# Nanobody mutations against a VbhA antitoxin domain

A phenylalanine on a loop just past the end of a helix marks this site on the antitoxin VbhA domain-containing protein from Cyanophyceae. The binder is a 126-residue nanobody. All structures here are computed, and every statement about binding is a prediction drawn from them, not a measurement.

Target sequence: MKVEHPNELPITEAEAKELEHLKKTIERAIEDGVITRAEFETIKGSIFRQGIISASQLNREISLYRQLVADKLGTGEIFAEPPQ

Starting nanobody: EVQLVESGGGVVQPGGSLRLSCAASGFTLSTYYMYWYRQAAGIERELIASINSGGETFYVDSVKGRFTISRDNSENTMYLQMNSLRAEDTGLYYCAKSSEPDLDDPYDIGPPVDVWGQGTLVTVSS

The predicted pose of the binder on its target:
Amino acid sequence: MKVEHPNELPITEAEAKELEHLKKTIERAIEDGVITRAEFETIKGSIFRQGIISASQLNREISLYRQLVADKLGTGEIFAEPPQ
Amino acid sequence: EVQLVESGGGVVQPGGSLRLSCAASGFTLSTYYMYWYRQAAGIERELIASINSGGETFYVDSVKGRFTISRDNSENTMYLQMNSLRAEDTGLYYCAKSSEPDLDDPYDIGPPVDVWGQGTLVTVSS
């Protein structure tokens, strides 16, 4: 996965803290090997949050989510909540 | 060739309205995550609104209730209707597309942005 101009804008201290918080939120959500619908909506709201979201930061957060969740769903390392 | 071309920018007074267009070519706009960003002088491009293939929208609070994203699939064009414009809305407005189509996966937030337009300038001044 490549972002346009990933090296042009250095991450700010605030952006790094937000990214680390997102990482911990994701890691807690998938710790038991299953991501629930509610956990996904919480993560989505953390990425598409209120306030200022730079183009570089949004791409960082999307890439982190895809690395930690989407790729692992694809390999079977974690599972989505099954339908009832 | 994939292209996005913004238009509709201009100079307006505070309280005025503009409608921006984002004409897409080389891909079907309605099957991607599409975004509007703006860039004020000295600041990185900042997200203001998005729309997914199902028509679900997101707006940052600073524009919610004033800006409306829409699209016309027959014209392969996305729009941003901007009402009640303020001086802080001044900037260069970009549309952008996700790198891959929206697969309508309930656990996916969409791929990252890969293609931008060149921008259209909006100036709000008295």
């Amino acid at each position: 996965m490549k972002v346009e101009h990933p090296n042009e804008l250095p991450i700010t201290e605030a952006e790094a803290k937000e990214l680390e918080h997102l990482k911990k939120t994701i890691e807690r959500a998938i710790e038991d090997g299953v991501i629930t619908r509610a956990e996904f909506e919480t993560i989505k709201g953390s990425i598409f949050r209120q306030g200022i979201i730079s183009a570089s930061q949004l791409n960082r957060e999307i890439s982190l989510y895809r690395q930690l969740v989407a790729d692992k769903l694809g390999t079977g390392e974690i599972f989505a909540e099954p339908p009832q | 060739e994939v292209q996005l071309v913004e238009s509709g920018g201009g100079v307006v007074q505070p309280g005025g309205s503009l409608r921006l267009s984002c004409a897409a070519s080389g891909f079907t706009l309605s099957t991607y995550y599409m975004y509007w960003y703006r860039q004020a002088a000295g600041i990185e491009r900042e997200l203001i609104a998005s729309i997914n293939s199902g028509g679900e929208t997101f707006y940052v609070d600073s524009v919610k209730g004033r800006f409306t994203i829409s699209r016309d699939n027959s014209e392969n064009t996305m729009y941003l209707q901007m009402n009640s414009l303020r001086a802080e809305d001044t900037g260069l407005y970009y549309c952008a597309k996700s790198s891959e189509p929206d697969l309508d996966d309930p656990y996916d937030i969409g791929p990252p942005v890969d293609v931008w337009g060149q921008g259209t300038l909006v100036t709000v001044s008295s």

Numbering runs sequentially along each chain and follows no antibody scheme. At the start, that phenylalanine, target Phe48, lies against binder Leu47 and Phe58. The nanobody framework follows the target from Gln50 to Ser56, while CDR3 reaches across the helices carrying target Phe40, Ile62, Tyr65 and Arg66. Each mutant is made from the best design so far, called the working design, and compared with it.

## E100Q+D108I

Should E100Q+D108I be made, recognition of the target is predicted to deteriorate sharply. Binder Glu100 and Asp108, both in CDR3, form salt bridges with target Arg66. Glutamine and isoleucine remove those negative charges, and the mutant cannot be placed reliably on the target. Lost charge pairing is a likely cause, though neither mutation can be blamed separately.

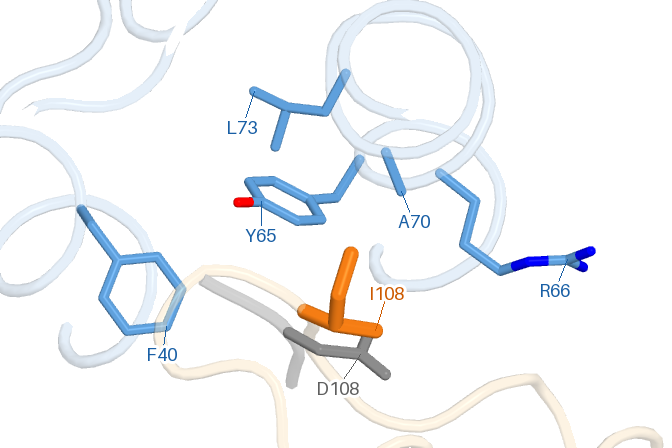
D108I beside target Phe40, Tyr65, Arg66, Ala70 and Leu73, with the old side chain gray, the new one orange and target residues blue. Each close-up shows one of several predicted models, with close polar atoms joined by dashes; a bond that most other predictions lack is treated as absent in the text.

## D105F

Swapped into the working design, D105F severely impairs predicted binding. Binder Asp105 in CDR3 has no steady contact with the target, and with phenylalanine there the model finds no dependable arrangement of the complex. The contacts do not explain this loss.

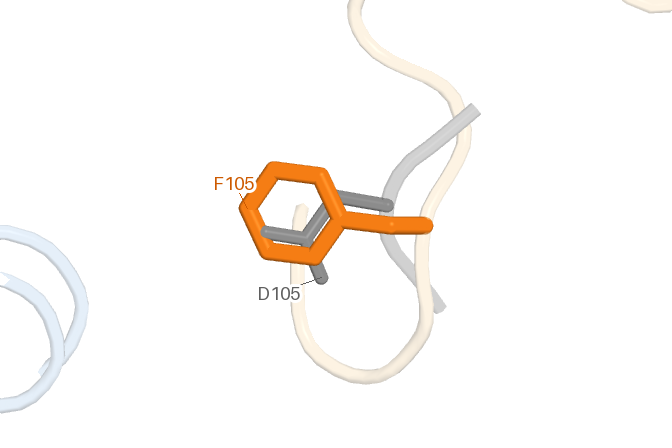
D105F, with no target residue near enough to be drawn.

## Y107Q

Per the model, Y107Q probably lowers affinity by a wide margin. Binder Tyr107 in CDR3 rests against target Ile35, Thr36, Arg37, Phe40 and Ala80. It hydrogen-bonds to the backbone of target Arg37, and its own backbone bonds to target Tyr65. The mutant's placement is uncertain, suggesting that a slim, flexible glutamine cannot stand in for the broad ring and its hydroxyl.

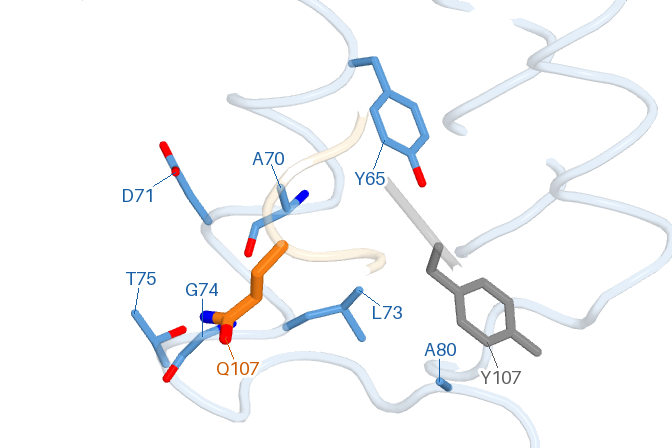
Y107Q laid onto the earlier design's pose, with target Tyr65, Ala70, Leu73 and Ala80 among the residues drawn.

## F58Q

With F58Q, recognition of the target is expected to deteriorate. Binder Phe58 in CDR2 lies against target Phe48, whereas the glutamine mutant yields no trustworthy pose. A polar amide is presumably a poorer cover for the target's ring. The starting sequence remains the working design.

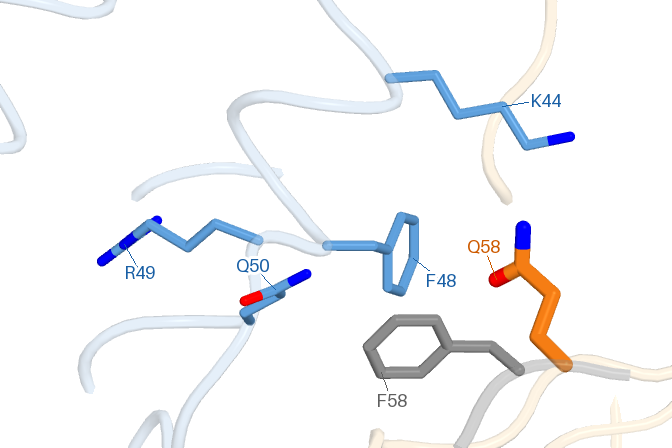
F58Q near target Lys44, Phe48, Arg49 and Gln50.

## P111G

Introduced into the working design, P111G greatly boosts predicted binding. This CDR3 position only grazes target Ile62 and Arg66, as either proline or glycine, and the contact changes occur elsewhere. Binder Tyr33 meets target Phe48 and binder Phe58 reaches target Arg49, although binder Glu56 comes near the like charge of target Glu41. Binder Pro106, Ile109 and Pro112 give up contacts with target Arg37, Lys44 and Ile62, respectively.

Glycine allows backbone shapes that other residues resist, so it may let the loop settle with less strain. P111G is carried forward.

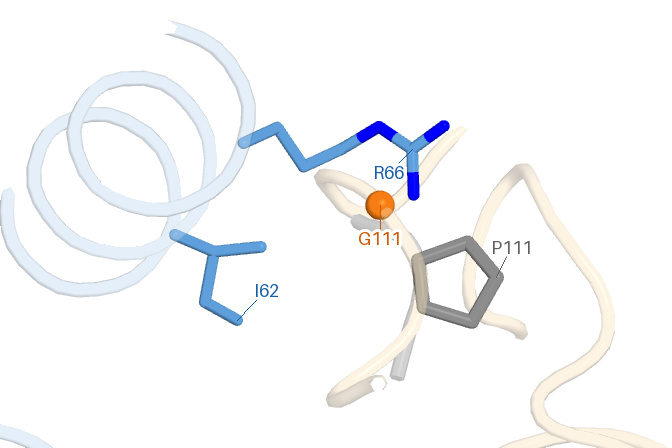
P111G beside target Ile62 and Arg66.

## E100I+Y107F

According to the model, E100I+Y107F probably lowers affinity steeply. In the working design, binder Glu100 leans on target Arg66, and binder Tyr107 hydrogen-bonds to the backbones of target Arg37 and Glu81. Phenylalanine keeps the ring but lacks the hydroxyl for those bonds, while isoleucine removes an acid beside the arginine. The mutant has no reliable placement, and either change could be responsible.

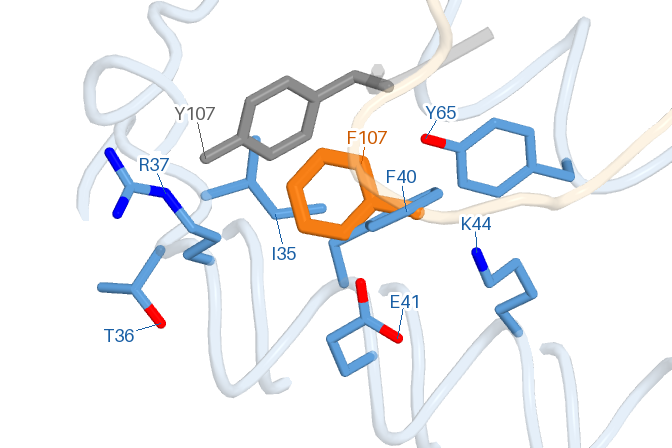
Y107F laid onto the earlier design's pose, near target Ile35, Thr36, Arg37, Phe40 and Tyr65.

## V113I

Should V113I be made, recognition is predicted to improve. Valine and isoleucine at this CDR3 position make the same backbone hydrogen bond to target Asn59. Elsewhere, binder Tyr37 and Pro106 gain contact with target Ser54 and Arg37, respectively, and binder Asp61 gains a hydrogen bond to target Gln50. Bonds from binder Glu44 to target Ser56 and from binder Arg45 to target Ala55 disappear. The slightly larger aliphatic side chain may seat the nanobody more favorably. V113I is kept.

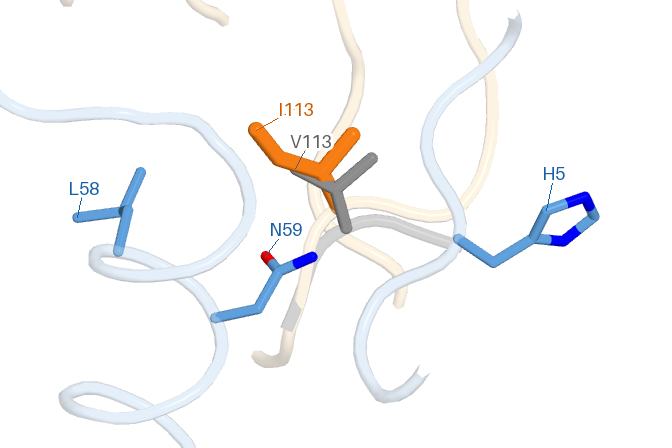
V113I with target His5, Leu58 and Asn59.

## I109V

Swapped into the working design, I109V does not appreciably alter predicted binding. Valine at this CDR3 position touches target Phe40, Ile62 and Tyr65 just as isoleucine does, so this hydrophobic patch seems to tolerate a side chain one carbon smaller. The working design retains Ile109.

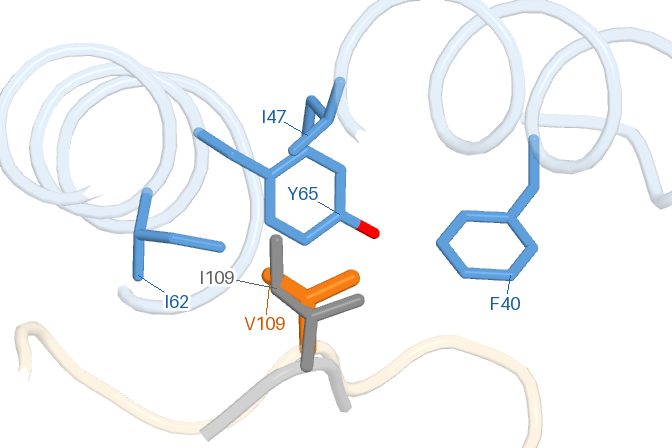
I109V among target Phe40, Ile47, Ile62 and Tyr65.

## P112V

Per the model, P112V probably leaves affinity about the same. Both residues rest on target Asn59, and in the mutant binder Glu46 also touches target Ile52. Proline's rigid ring appears dispensable at this point in CDR3, but the mutation is not adopted.

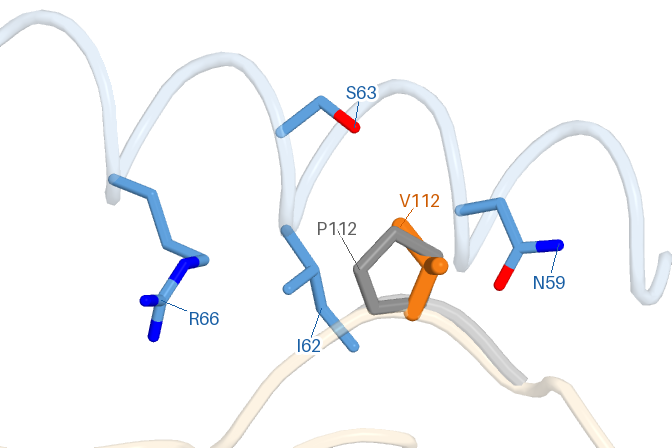
P112V beside target Asn59, Ile62, Ser63 and Arg66.

## L103T+D105F

If L103T+D105F is made, recognition is expected to improve. Binder position 103 in CDR3 has no lasting target contact before or after. Binder Phe105, unlike the aspartate, settles on target Ala70 and Leu73, a nonpolar surface suited to an aromatic ring. Binder Asp108 regains its salt bridge with target Arg66, and binder Glu46 and Leu47 meet target Ile52 and Phe48, respectively. Binder Pro106 leaves target Arg37.

The new hydrophobic contact plausibly helps, yet D105F alone fares very poorly in the starting design. The difference could come from L103T, P111G, V113I or a combination. Both new mutations are carried forward.

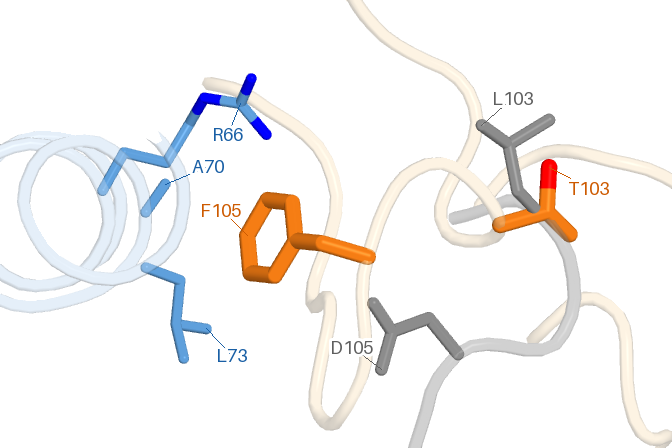
L103T+D105F, with the old binder laid onto the new pose, near target Arg66, Ala70 and Leu73.

## I109L

Placed in the working design, I109L leaves predicted binding essentially unchanged. Leucine preserves the contacts with target Phe40, Ile62 and Tyr65 and also reaches target Lys44. Together with the valine result, this suggests that the patch accepts several aliphatic shapes. Binder Ile109 stays.

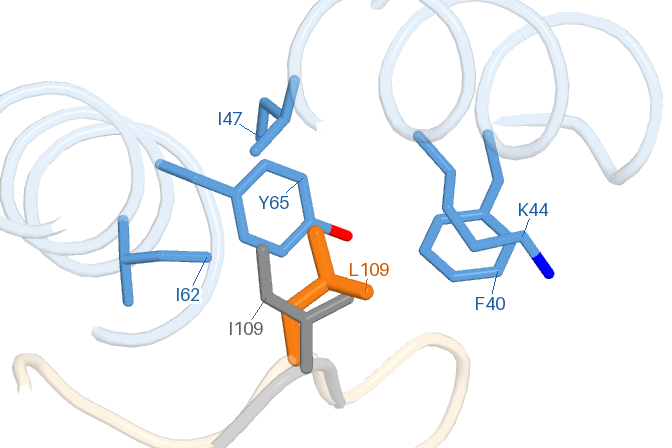
I109L among target Phe40, Lys44, Ile47, Ile62 and Tyr65.

## I113Q

The model indicates that I113Q probably lowers affinity. By now, binder Ile113 touches target Leu58 as well as bonding through its backbone to target Asn59. Glutamine keeps that bond and adds packing and a side-chain hydrogen bond with the asparagine, but abandons the leucine. Binder Glu44 recovers its bonds to target Ser56, while binder Tyr37 and Leu47 lose target Ser54 and Phe48, respectively. The added polar contacts apparently do not repay the lost packing, and the mutation is dropped.

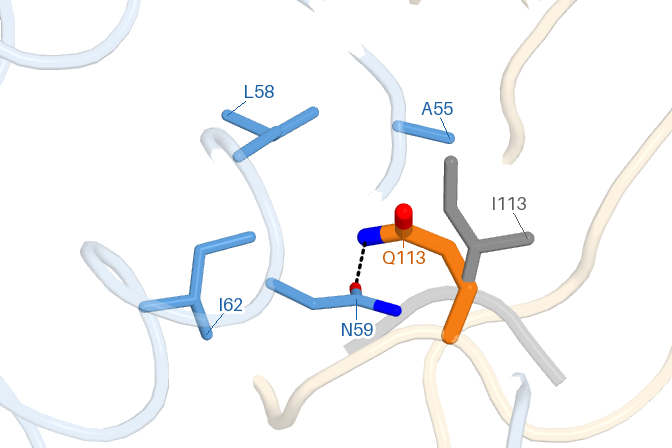
I113Q with target Ala55, Leu58, Asn59 and Ile62.

## G111L

Should G111L be made, predicted recognition will deteriorate sharply. Binder Gly111 lightly brushes target Ile62 and Arg66, and with leucine the complex has no well-defined arrangement. The loop may need glycine's backbone freedom, its small size, or both.

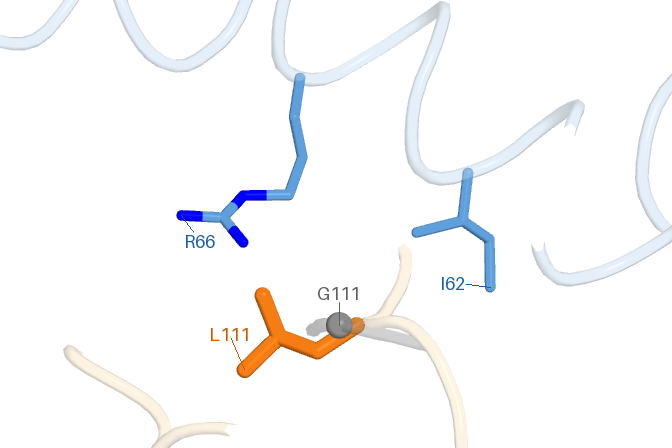
G111L beside target Ile62 and Arg66.

## F58M+G111I

Swapped into the working design, F58M+G111I strongly impairs modelled binding. Binder Met58 still touches target Phe48 but trades target Arg49 for Lys44, and binder Ile111 presses on target Arg66, which glycine only skims. The nanobody shifts. Its Pro112 gains target Ile62, but its Tyr33 and Tyr35 leave target Phe48, and Tyr35 also loses target Leu58. Bulk at binder position 111 is a plausible cause given G111L, though the methionine may contribute.

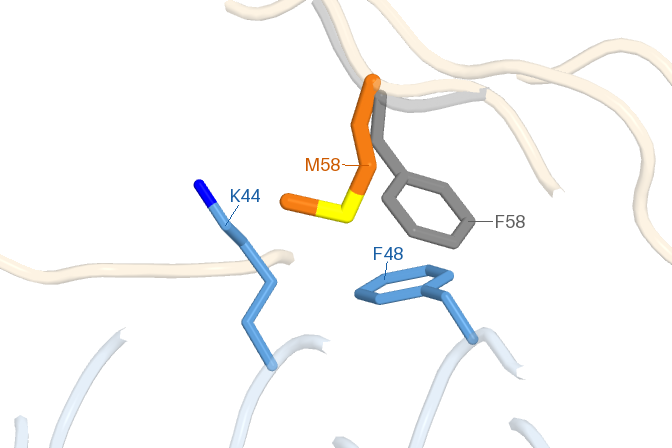
F58M, with the old binder laid onto the new pose, near target Lys44 and Phe48.

## I113F

Per the model, I113F probably lowers affinity a great deal. Phenylalanine retains the backbone bond to target Asn59 but lies against target Ala55 and Asn59 instead of Leu58. Binder Tyr33 and Glu44 gain hydrogen bonds to target Lys44 and Ser56, respectively. However, binder Tyr37 loses target Ser54 and binder Asp61 loses a bond to target Gln50, undoing contacts that arrive with V113I. The ring is probably too large or rigid to sit as isoleucine does.

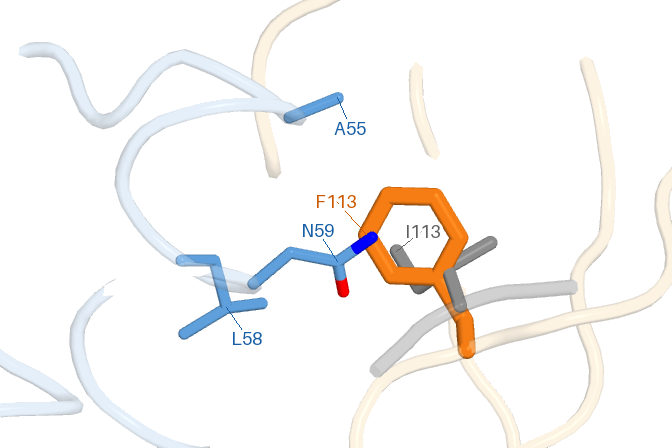
I113F with target Ala55, Leu58 and Asn59.

## Y59H

With Y59H, recognition is predicted to continue largely unaltered. This CDR2 position hydrogen-bonds to target Gln50 through its backbone, which histidine supplies just as tyrosine does. That likely explains the tolerance, and the working design keeps Tyr59.

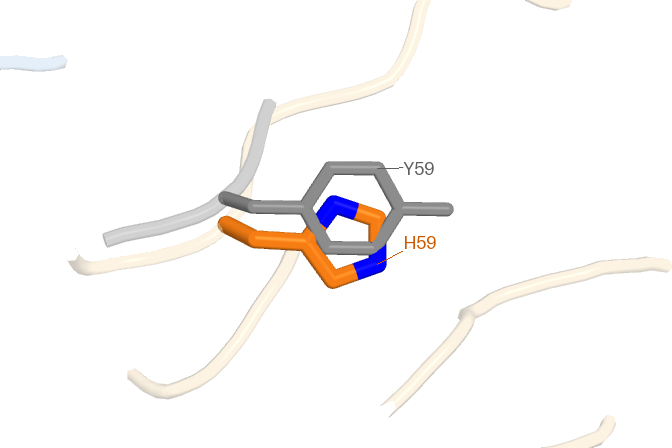
Y59H, with no target residue close enough to be shown.

## Y35W+F58M

Introduced into the working design, Y35W+F58M severely impairs predicted binding. Binder Tyr35 in CDR1 contacts target Phe48 and Leu58, and tryptophan adds target Ile62. Binder Met58, however, hardly reaches target Phe48 and loses target Arg49. The pose moves, bringing binder Phe105 onto target Ile35 and Thr36, while binder Leu47 loses both target Phe48 and its backbone bond with target Ile53. The larger tryptophan may displace the nanobody, or the missing ring at binder position 58 may loosen it. Neither mutation is tested alone.

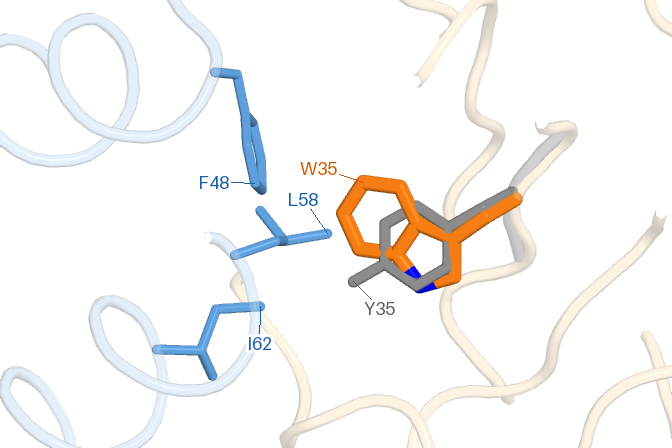
Y35W beside target Phe48, Leu58 and Ile62.

## The resulting design

The best design overall carries L103T+D105F+P111G+V113I. It is predicted to bind far better than the starting nanobody, and its interface is modelled with confidence.

Final sequence: EVQLVESGGGVVQPGGSLRLSCAASGFTLSTYYMYWYRQAAGIERELIASINSGGETFYVDSVKGRFTISRDNSENTMYLQMNSLRAEDTGLYYCAKSSEPDTDFPYDIGGPIDVWGQGTLVTVSS

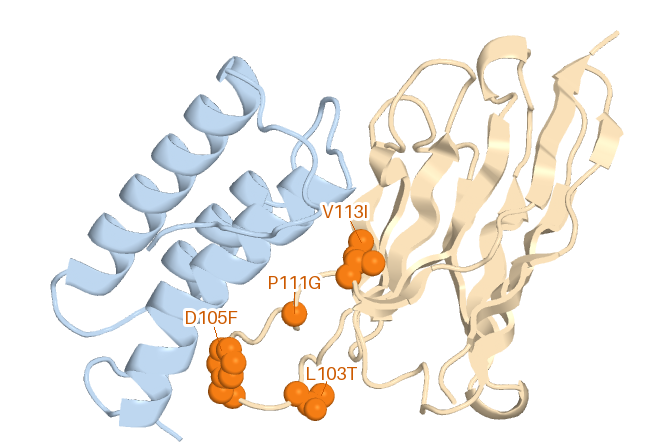
The whole final complex, with the target pale blue, the binder pale orange and the side chains changed by L103T+D105F+P111G+V113I as orange spheres.

## What the target wants from a binder

The predictions favor an aromatic and aliphatic surround for target Phe48, supplied by binder Tyr33, Tyr35, Leu47 and Phe58. Backbone bonds from binder Leu47 to target Ile53, and from binder Tyr59 and Asp61 to target Gln50, hold the adjoining loop.

In CDR3, they favor Tyr107, with its ring against target Phe40 and its hydroxyl available to the target backbone, and acidic Glu100 and Asp108 beside target Arg66. Binder position 109 accepts isoleucine, valine or leucine, and position 112 accepts proline or valine. Position 111 does best as glycine, and position 113 as isoleucine against target Leu58. Binder Phe105 can cover target Ala70 and Leu73, but is favored here only in the company of binder Thr103, Gly111 and Ile113.

The predictions argue against bulk at binder position 111, glutamine or phenylalanine at 113, and neutralizing 100 and 108 together. Every mutant that replaces binder Phe58 or Tyr107 also fares worse, so both are best kept.